User: What is the target, and where does the binder sit?

Reply: It is a SUKH-4 immunity protein from a Kineococcus toxin-antitoxin system, possibly just one domain. The site is mostly loops, mixing acidic and aromatic side chains with a few arginines.

User: Here is the target: MADRLHAPGPPHIDGSRLEALLRALDDLEHLEYPAGYDHATTRARFEQLATDLDAAFSCRCDVDRDVQDASHHGRITIPAAATATGEQLVLVLSNFGGLVVCALDNPGAYSDEETDRLVAAEDARRVREVLDRLGLLLVGEDPLWRAYDGAGPLGPHLGGGRTWFERYFDYL

And the starting minibinder: MAKKISRLEEKMGTFEMLVYKGKYKRARKMIVIIVNHIELLIKQAKEPEDLQLLLDYYDLSVKDYEESKKN

Modelled complex:
């Protein structure tokens, strides 16, 4: 079993496969949602994610729904009291590609190396198993915090020094 | 708008924690993100109270950005 949140292999995607996917998903005409976005399907996956995390951590996660003007669908917080790690875990579901970030404390607080060192193996396994079962892709934060350099200018806030995190996981 | 400002405030808190921990390179990356998001939210703000708050956060964050260059 994988002992680290960002261990190689499913559901984690990294390296050149991640790079290719980020560029392939980049919809130059639709910043918030991909062409052919199915809201009902995405919402159903998001609600199932919240339900499965509640079960896996024996808790009631805090769920931020009905997000607008953003590239992400919603956000789920596993409270610190429910983690073996002793700090909260924040999962953000993108509107694009079934992509999920799982951050220790909050996005940006820890590097992927720090997260893998600090997150308890059992919490990492719980998150990874839930994501894998739902067909969601786990993305590390480090590759996302670099400058957005997508296929072309999408607007000043994305092409003017923004990051790939903002492209897929934030308010636009 | 309230959700967006709340999320911005969370990023500002993460920036402060990174500075406290001495993670200056990451703090600089975060403050750039914060400044860029404030600029976006200012363009979207419809209520004077939200605009004033965002302008105050902008002034603070720009100062934090300039200070971050010294570390």
């Amino acid at each position: 079993m994988a002992d680290r949140l960002h261990a190689p292999g499913p559901p984690h995607i990294d390296g050149s496969r991640l790079e290719a996917l980020l560029r392939a998903l980049d919809d130059l005409e639709h910043l918030e949602y991909p062409a052919g976005y199915d809201h009902a399907t995405t919402r159903a996956r998001f609600e199932q994610l919240a339900t499965d995390l509640d079960a896996a951590f024996s808790c009631r996660c805090d769920v931020d729904r009905d997000v607008q003007d953003a590239s992400h669908h919603g956000r789920i917080t596993i409270p610190a009291a429910a983690t073996a790690t002793g700090e909260q875990l924040v999962l953000v579901l993108s509107n694009f590609g079934g992509l999920v970030v799982c951050a220790l404390d909050n996005p940006g607080a820890y590097s992927d190396e720090e997260t893998d060192r600090l997150v308890a193996a059992e919490d990492a396994r719980r998150v990874r198993e839930v994501l894998d079962r739902l067909g969601l892709l786990l993305v590390g934060e480090d590759p996302l915090w670099r400058a957005y350099d997508g296929a072309g200018p999408l607007g000043p806030h994305l092409g003017g020094g923004r990051t790939w995190f903002e492209r897929y996981f934030d308010y636009l | 708008m309230a959700k967006k400002i709340s999320r911005l405030e969370e990023k500002m808190g993460t920036f402060e924690m990174l500075v406290y921990k001495g993670k200056y390179k990451r703090a600089r990356k975060m403050i750039v993100i914060i400044v860029n998001h404030i600029e976006l939210l200012i363009k979207q703000a419809k209520e004077p109270e939200d605009l004033q708050l965002l302008l105050d956060y902008y002034d603070l964050s720009v100062k934090d950005y300039e200070e971050s260059k010294k570390n």

What kind of evidence is there?

Reply: Structures and outcomes all come from computational prediction, with no binding measured. Each candidate is compared with the best design so far.

User: What does E10F do, in the binder's first helix?

Reply: It is expected to reduce affinity sharply. Binder Glu10 forms a salt bridge with target Arg75 and rests against Asn106. Phenylalanine cannot pair with that charge, which may be why the candidate cannot be placed reliably.

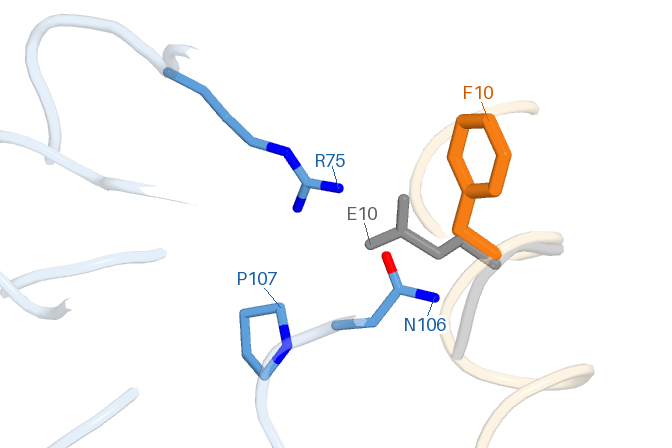
E10F laid onto the earlier pose near target Arg75, Asn106 and Pro107, with the old side chain gray, the new one orange and target residues blue. Only one of the repeated predictions is pictured each time, with dashes for its possible hydrogen bonds; the description keeps to bonds found in a majority of the models.

User: And I33A, in the second helix?

Reply: The predicted effect is positive, so it carries forward. Isoleucine contacts target Trp145, Thr163 and Glu166, while alanine keeps only Trp145. Binder Met30 now reaches target Gly108 and Trp145, so the smaller residue may let the helix settle better, despite lost hydrogen bonds elsewhere.

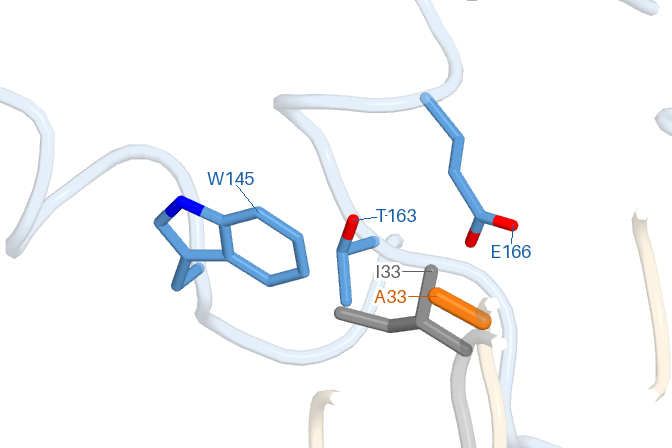
I33A with target Trp145, Thr163 and Glu166.

User: What about R7Q with E39I?

Reply: The pair scores far below the best design so far. In the first helix, Gln7 hydrogen-bonds to target Asp64 and Tyr171 but lacks arginine's salt bridge to Asp64. In the second, Ile39 gives up a marginal contact with target Pro156. Binder Lys4 also loses its bridge to target Asp69. Weaker charge pairing is a plausible cause, though neither replacement is isolated.

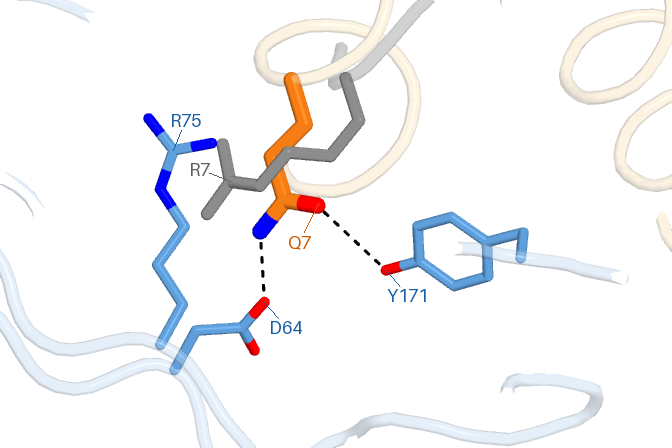
R7Q with target Asp64, Arg75 and Tyr171.

User: How does E10D with K21H fare?

Reply: Together they are expected to reduce affinity. Asp10, though shorter, retains the contacts with target Arg75 and Asn106. His21, late in the first helix, loses only lysine's faint touch on target Tyr110. The contacts leave the drop largely unexplained.

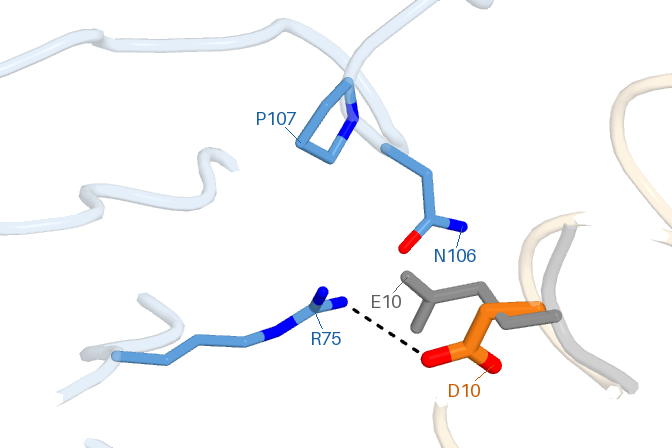
E10D with target Arg75, Asn106 and Pro107.

User: And K4R with L18F, both in the first helix?

Reply: The predicted effect is strongly negative. Beforehand, binder Lys4 pairs with target Asp69 and leans on Tyr171, while binder Leu18 grazes target Gly108 and Ala109. Both replacements add bulk, but no dependable binding arrangement emerges to show which matters.

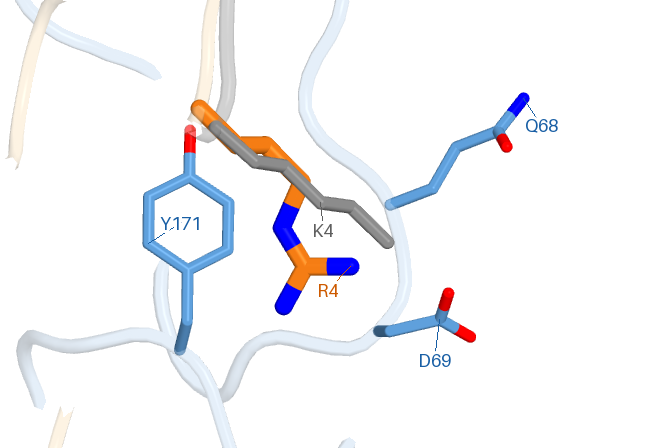
K4R with target Gln68, Asp69 and Tyr171.

User: What does V35I do in the second helix?

Reply: Predicted affinity is essentially unchanged. Both hydrophobic side chains lie against target Leu158. Binder Glu39 gains a hydrogen bond to target His157 without evident benefit, and valine stays.

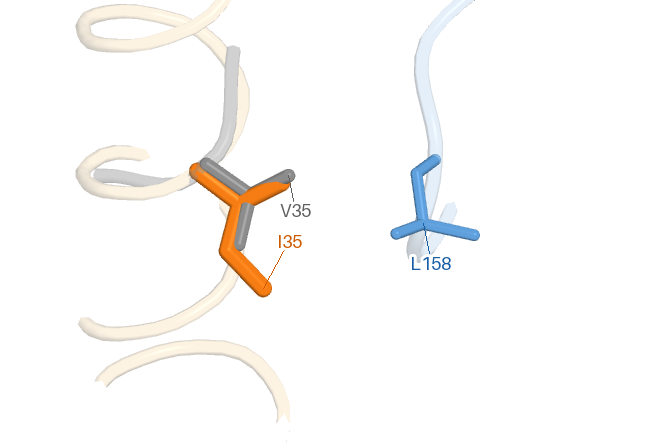
V35I with target Leu158.

User: What about R7D with E10Q?

Reply: This candidate is expected to reduce affinity greatly. Asp7 hydrogen-bonds to target Tyr171 but puts a negative charge beside Asp64, arginine's former partner. Gln10 hydrogen-bonds to target Arg75 and Asn106 without the salt bridge. Neutral hydrogen bonds seem a poor substitute for these charge pairs.

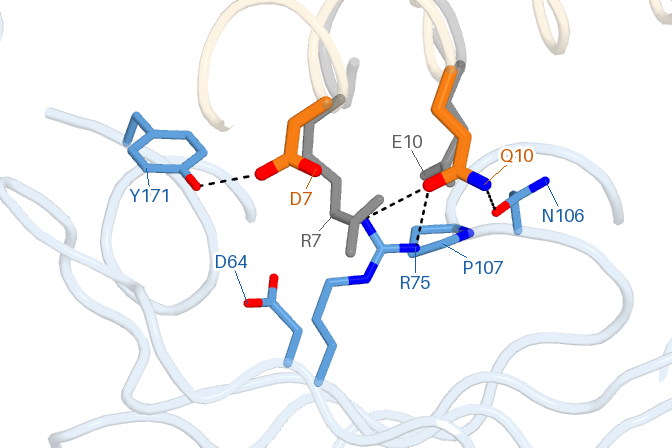
R7D and E10Q with target Asp64, Arg75, Asn106, Pro107 and Tyr171.

User: And M17L in the first helix, with A33I?

Reply: It scores about level with the best design so far and is not kept. Leu17 only skims target Asp105 and Ala109, where methionine sits firmly against Ala109. Ile33 adds target Thr163 to its Trp145 contact, while binder Met30 loses target Gly108. Since isoleucine alone does worse than alanine, Leu17 may compensate, but the contacts do not clearly show how.

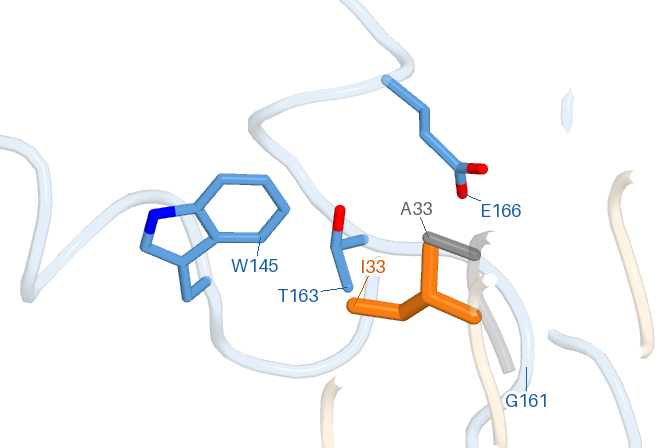
A33I with target Trp145, Gly161, Thr163 and Glu166.

User: What happens with A33Y?

Reply: The predicted effect is negative. Tyrosine keeps target Trp145, reaches Glu166 and hydrogen-bonds to Asp170, but binder Lys29 loses its hydrogen bond to the target's Trp145 backbone. The ring may gain its own contacts at a neighbor's expense.

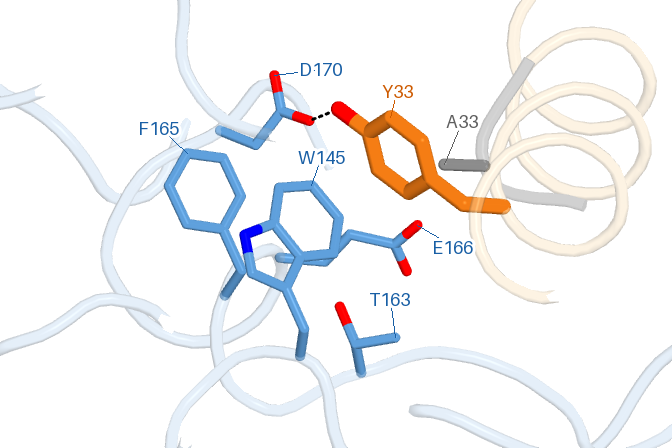
A33Y with target Trp145, Thr163, Phe165, Glu166 and Asp170.

User: How about K21R with N36H?

Reply: These are expected to enhance affinity, and both carry forward. Where lysine hardly reaches target Tyr110, Arg21 lies against it, hydrogen-bonds to the Ala109 backbone and forms a salt bridge with Glu114. In the second helix, His36 keeps asparagine's contact with target Arg162, adds a hydrogen bond to it and touches His157. Both flat side chains can combine surface contact with hydrogen bonding, and either could account for the gain.

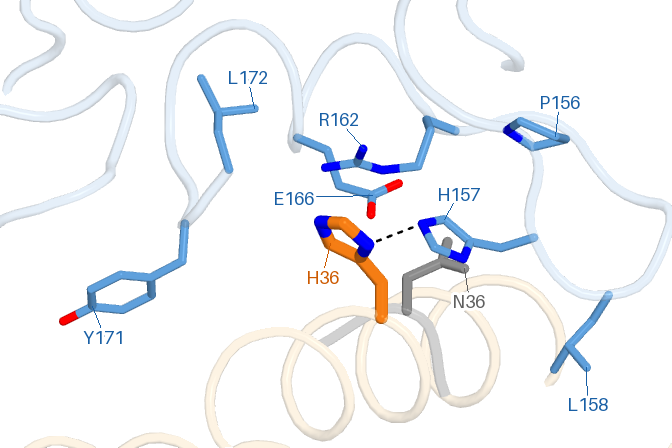
N36H with target Pro156, His157, Leu158, Arg162, Glu166, Tyr171 and Leu172.

User: And M30Y with A33D, both in the second helix?

Reply: The predicted effect is negative and large. The binder shifts: position 30 leaves target Gly108 and Trp145 for Asp170 and Tyr171, and position 33 leaves target Glu166 for Arg75 and Asn106. Binder Arg26 loses its hold on target Gly108, Asp142 and Trp145. An acid beside Glu166 or a bulkier residue at 30 could be disrupting the fit.

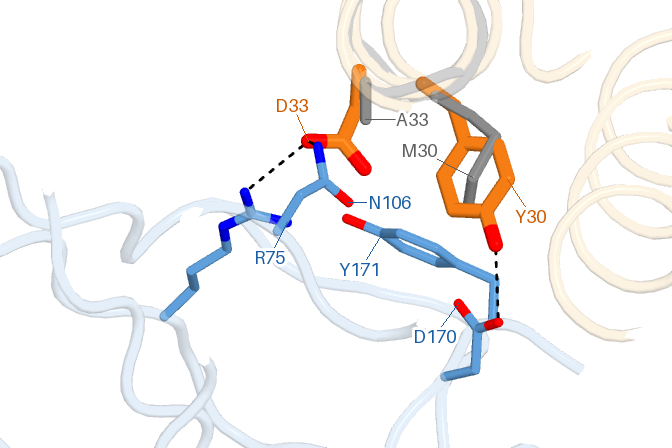
M30Y and A33D, with the old binder laid onto the new pose, near target Arg75, Asn106, Asp170 and Tyr171.

User: What does T14K with A33Q give?

Reply: It scores far below the best design so far in predicted affinity, and the binder sits differently. In the first helix, Thr14 rests on target Ala109, whereas Lys14 pairs with Glu166, close to the like-charged Arg162. Gln33 hydrogen-bonds to target Arg75, away from alanine's partner Glu166. One or both longer side chains may not fit the original arrangement.

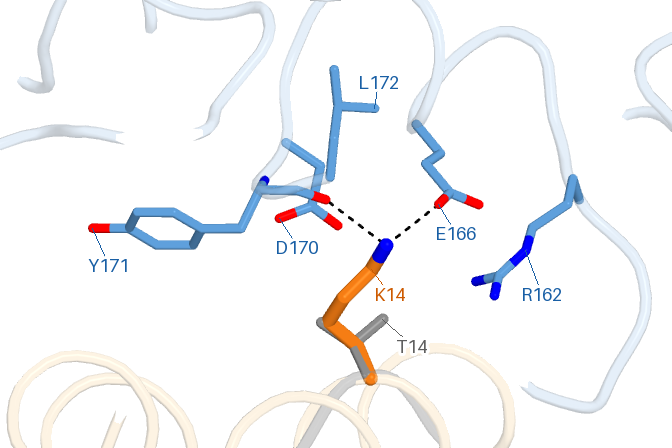
T14K, with the old binder laid onto the new pose, near target Arg162, Glu166, Asp170, Tyr171 and Leu172.

User: What about M17F with V35I?

Reply: The predicted effect is positive, and both are kept. Phe17 retains methionine's contact with target Ala109 and adds Tyr110, an aromatic partner. Position 35 trades target Leu158 for a light touch on His157. V35I alone was neutral in an earlier design, so phenylalanine is the likelier contributor, though it is not tested separately.

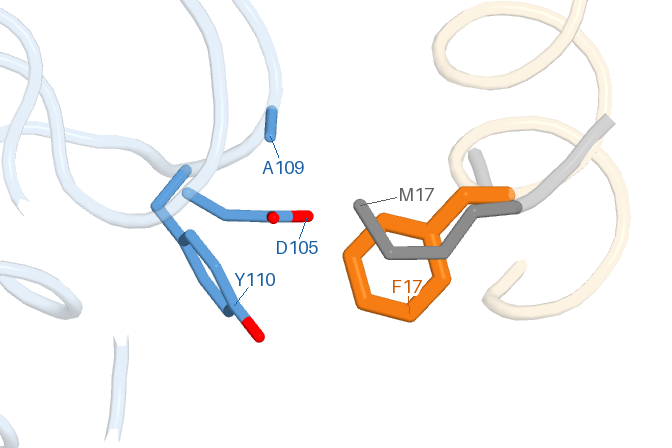
M17F with target Asp105, Ala109 and Tyr110.

User: And K3E, in the first helix, with H36D?

Reply: They are expected to reduce affinity substantially. Lys3 just brushes target Asp66, while Glu3 sits near the like-charged Asp64. Asp36 still touches target Arg162 but swaps histidine's hydrogen bond to it for one to the Leu158 backbone. Extra negative charge probably suits this acidic surface poorly.

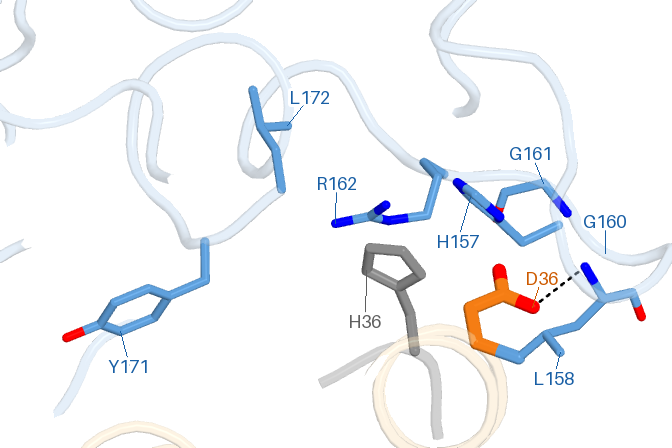
H36D with target His157, Leu158, Gly160, Gly161, Arg162, Tyr171 and Leu172.

User: What does E39N do?

Reply: It makes no clear difference to predicted affinity. The shorter asparagine loses glutamate's hydrogen bond to target His157, suggesting that bond contributes little. Glu39 stays.

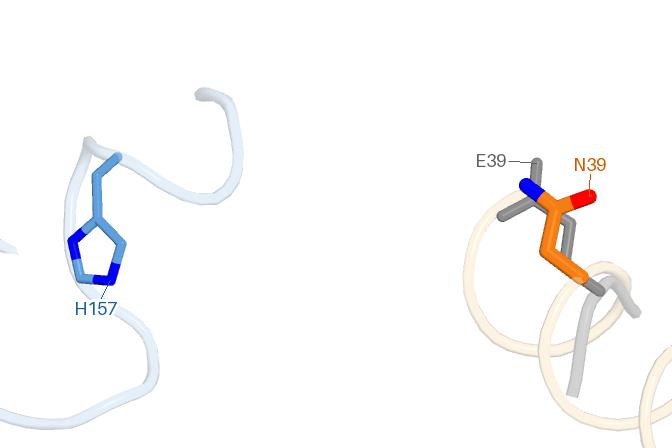
E39N with target His157.

User: And Y65S, in the binder's third helix?

Reply: The predicted effect is neutral, and tyrosine stays. It only grazes target Gly159 and Gly160, and serine makes no lasting contact, so the ring appears dispensable for binding.

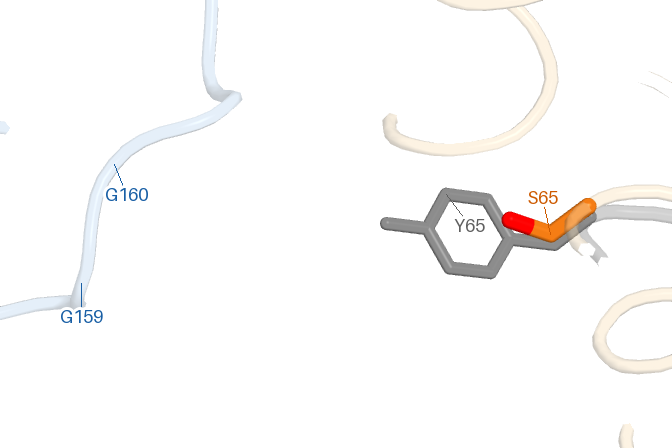
Y65S with target Gly159 and Gly160.

User: What about Y65I?

Reply: Its predicted affinity scores below the best design so far. Isoleucine also loses the glycine contacts, while binder Ala33 moves from target Glu166 to Trp145. Since serine is tolerated, losing the ring does not explain the drop, and the cause is unclear.

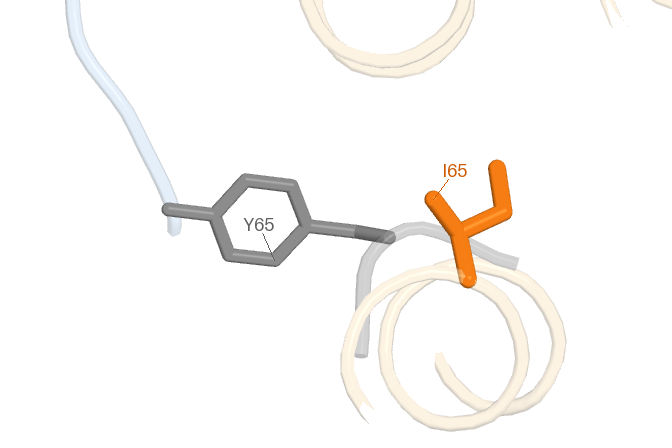
Y65I, with the old binder laid onto the new pose and no target residue close enough to draw.

User: Which design is best overall, and what does this target want?

Reply: The best combines M17F, K21R, I33A, V35I and N36H. It is predicted to bind far better than the start, with a confidently modelled interface.

Its sequence is: MAKKISRLEEKMGTFEFLVYRGKYKRARKMIVAIIHHIELLIKQAKEPEDLQLLLDYYDLSVKDYEESKKN

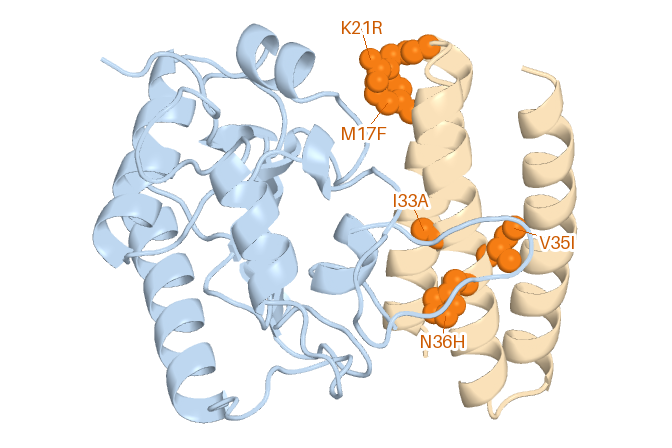
The final complex, with the target pale blue, the binder pale orange and side chains that differ from the start as orange spheres.

The predictions favor complementary charges along the first helix: binder Arg7 against target Asp64, and Glu10 against Arg75. Further along, they favor an aromatic residue at 17 and arginine at 21, covering target Ala109 and Tyr110 and reaching Glu114, although each arrived with another replacement.

On the second helix, they favor a small alanine at 33 and a hydrogen-bonding histidine at 36, facing target Arg162. Binder Arg26, Lys29 and Met30 surround target Trp145 in the model, though none is tested alone. Positions 35 and 39 tolerate the modest single replacements tried, and 65 accepts serine but not isoleucine.

The predictions argue against removing the charges at 7 and 10, placing acids near target Asp64, or putting tyrosine at 33. Aspartate and glutamine at 33 appear only in paired candidates that displace the binder and fare poorly, despite making new contacts.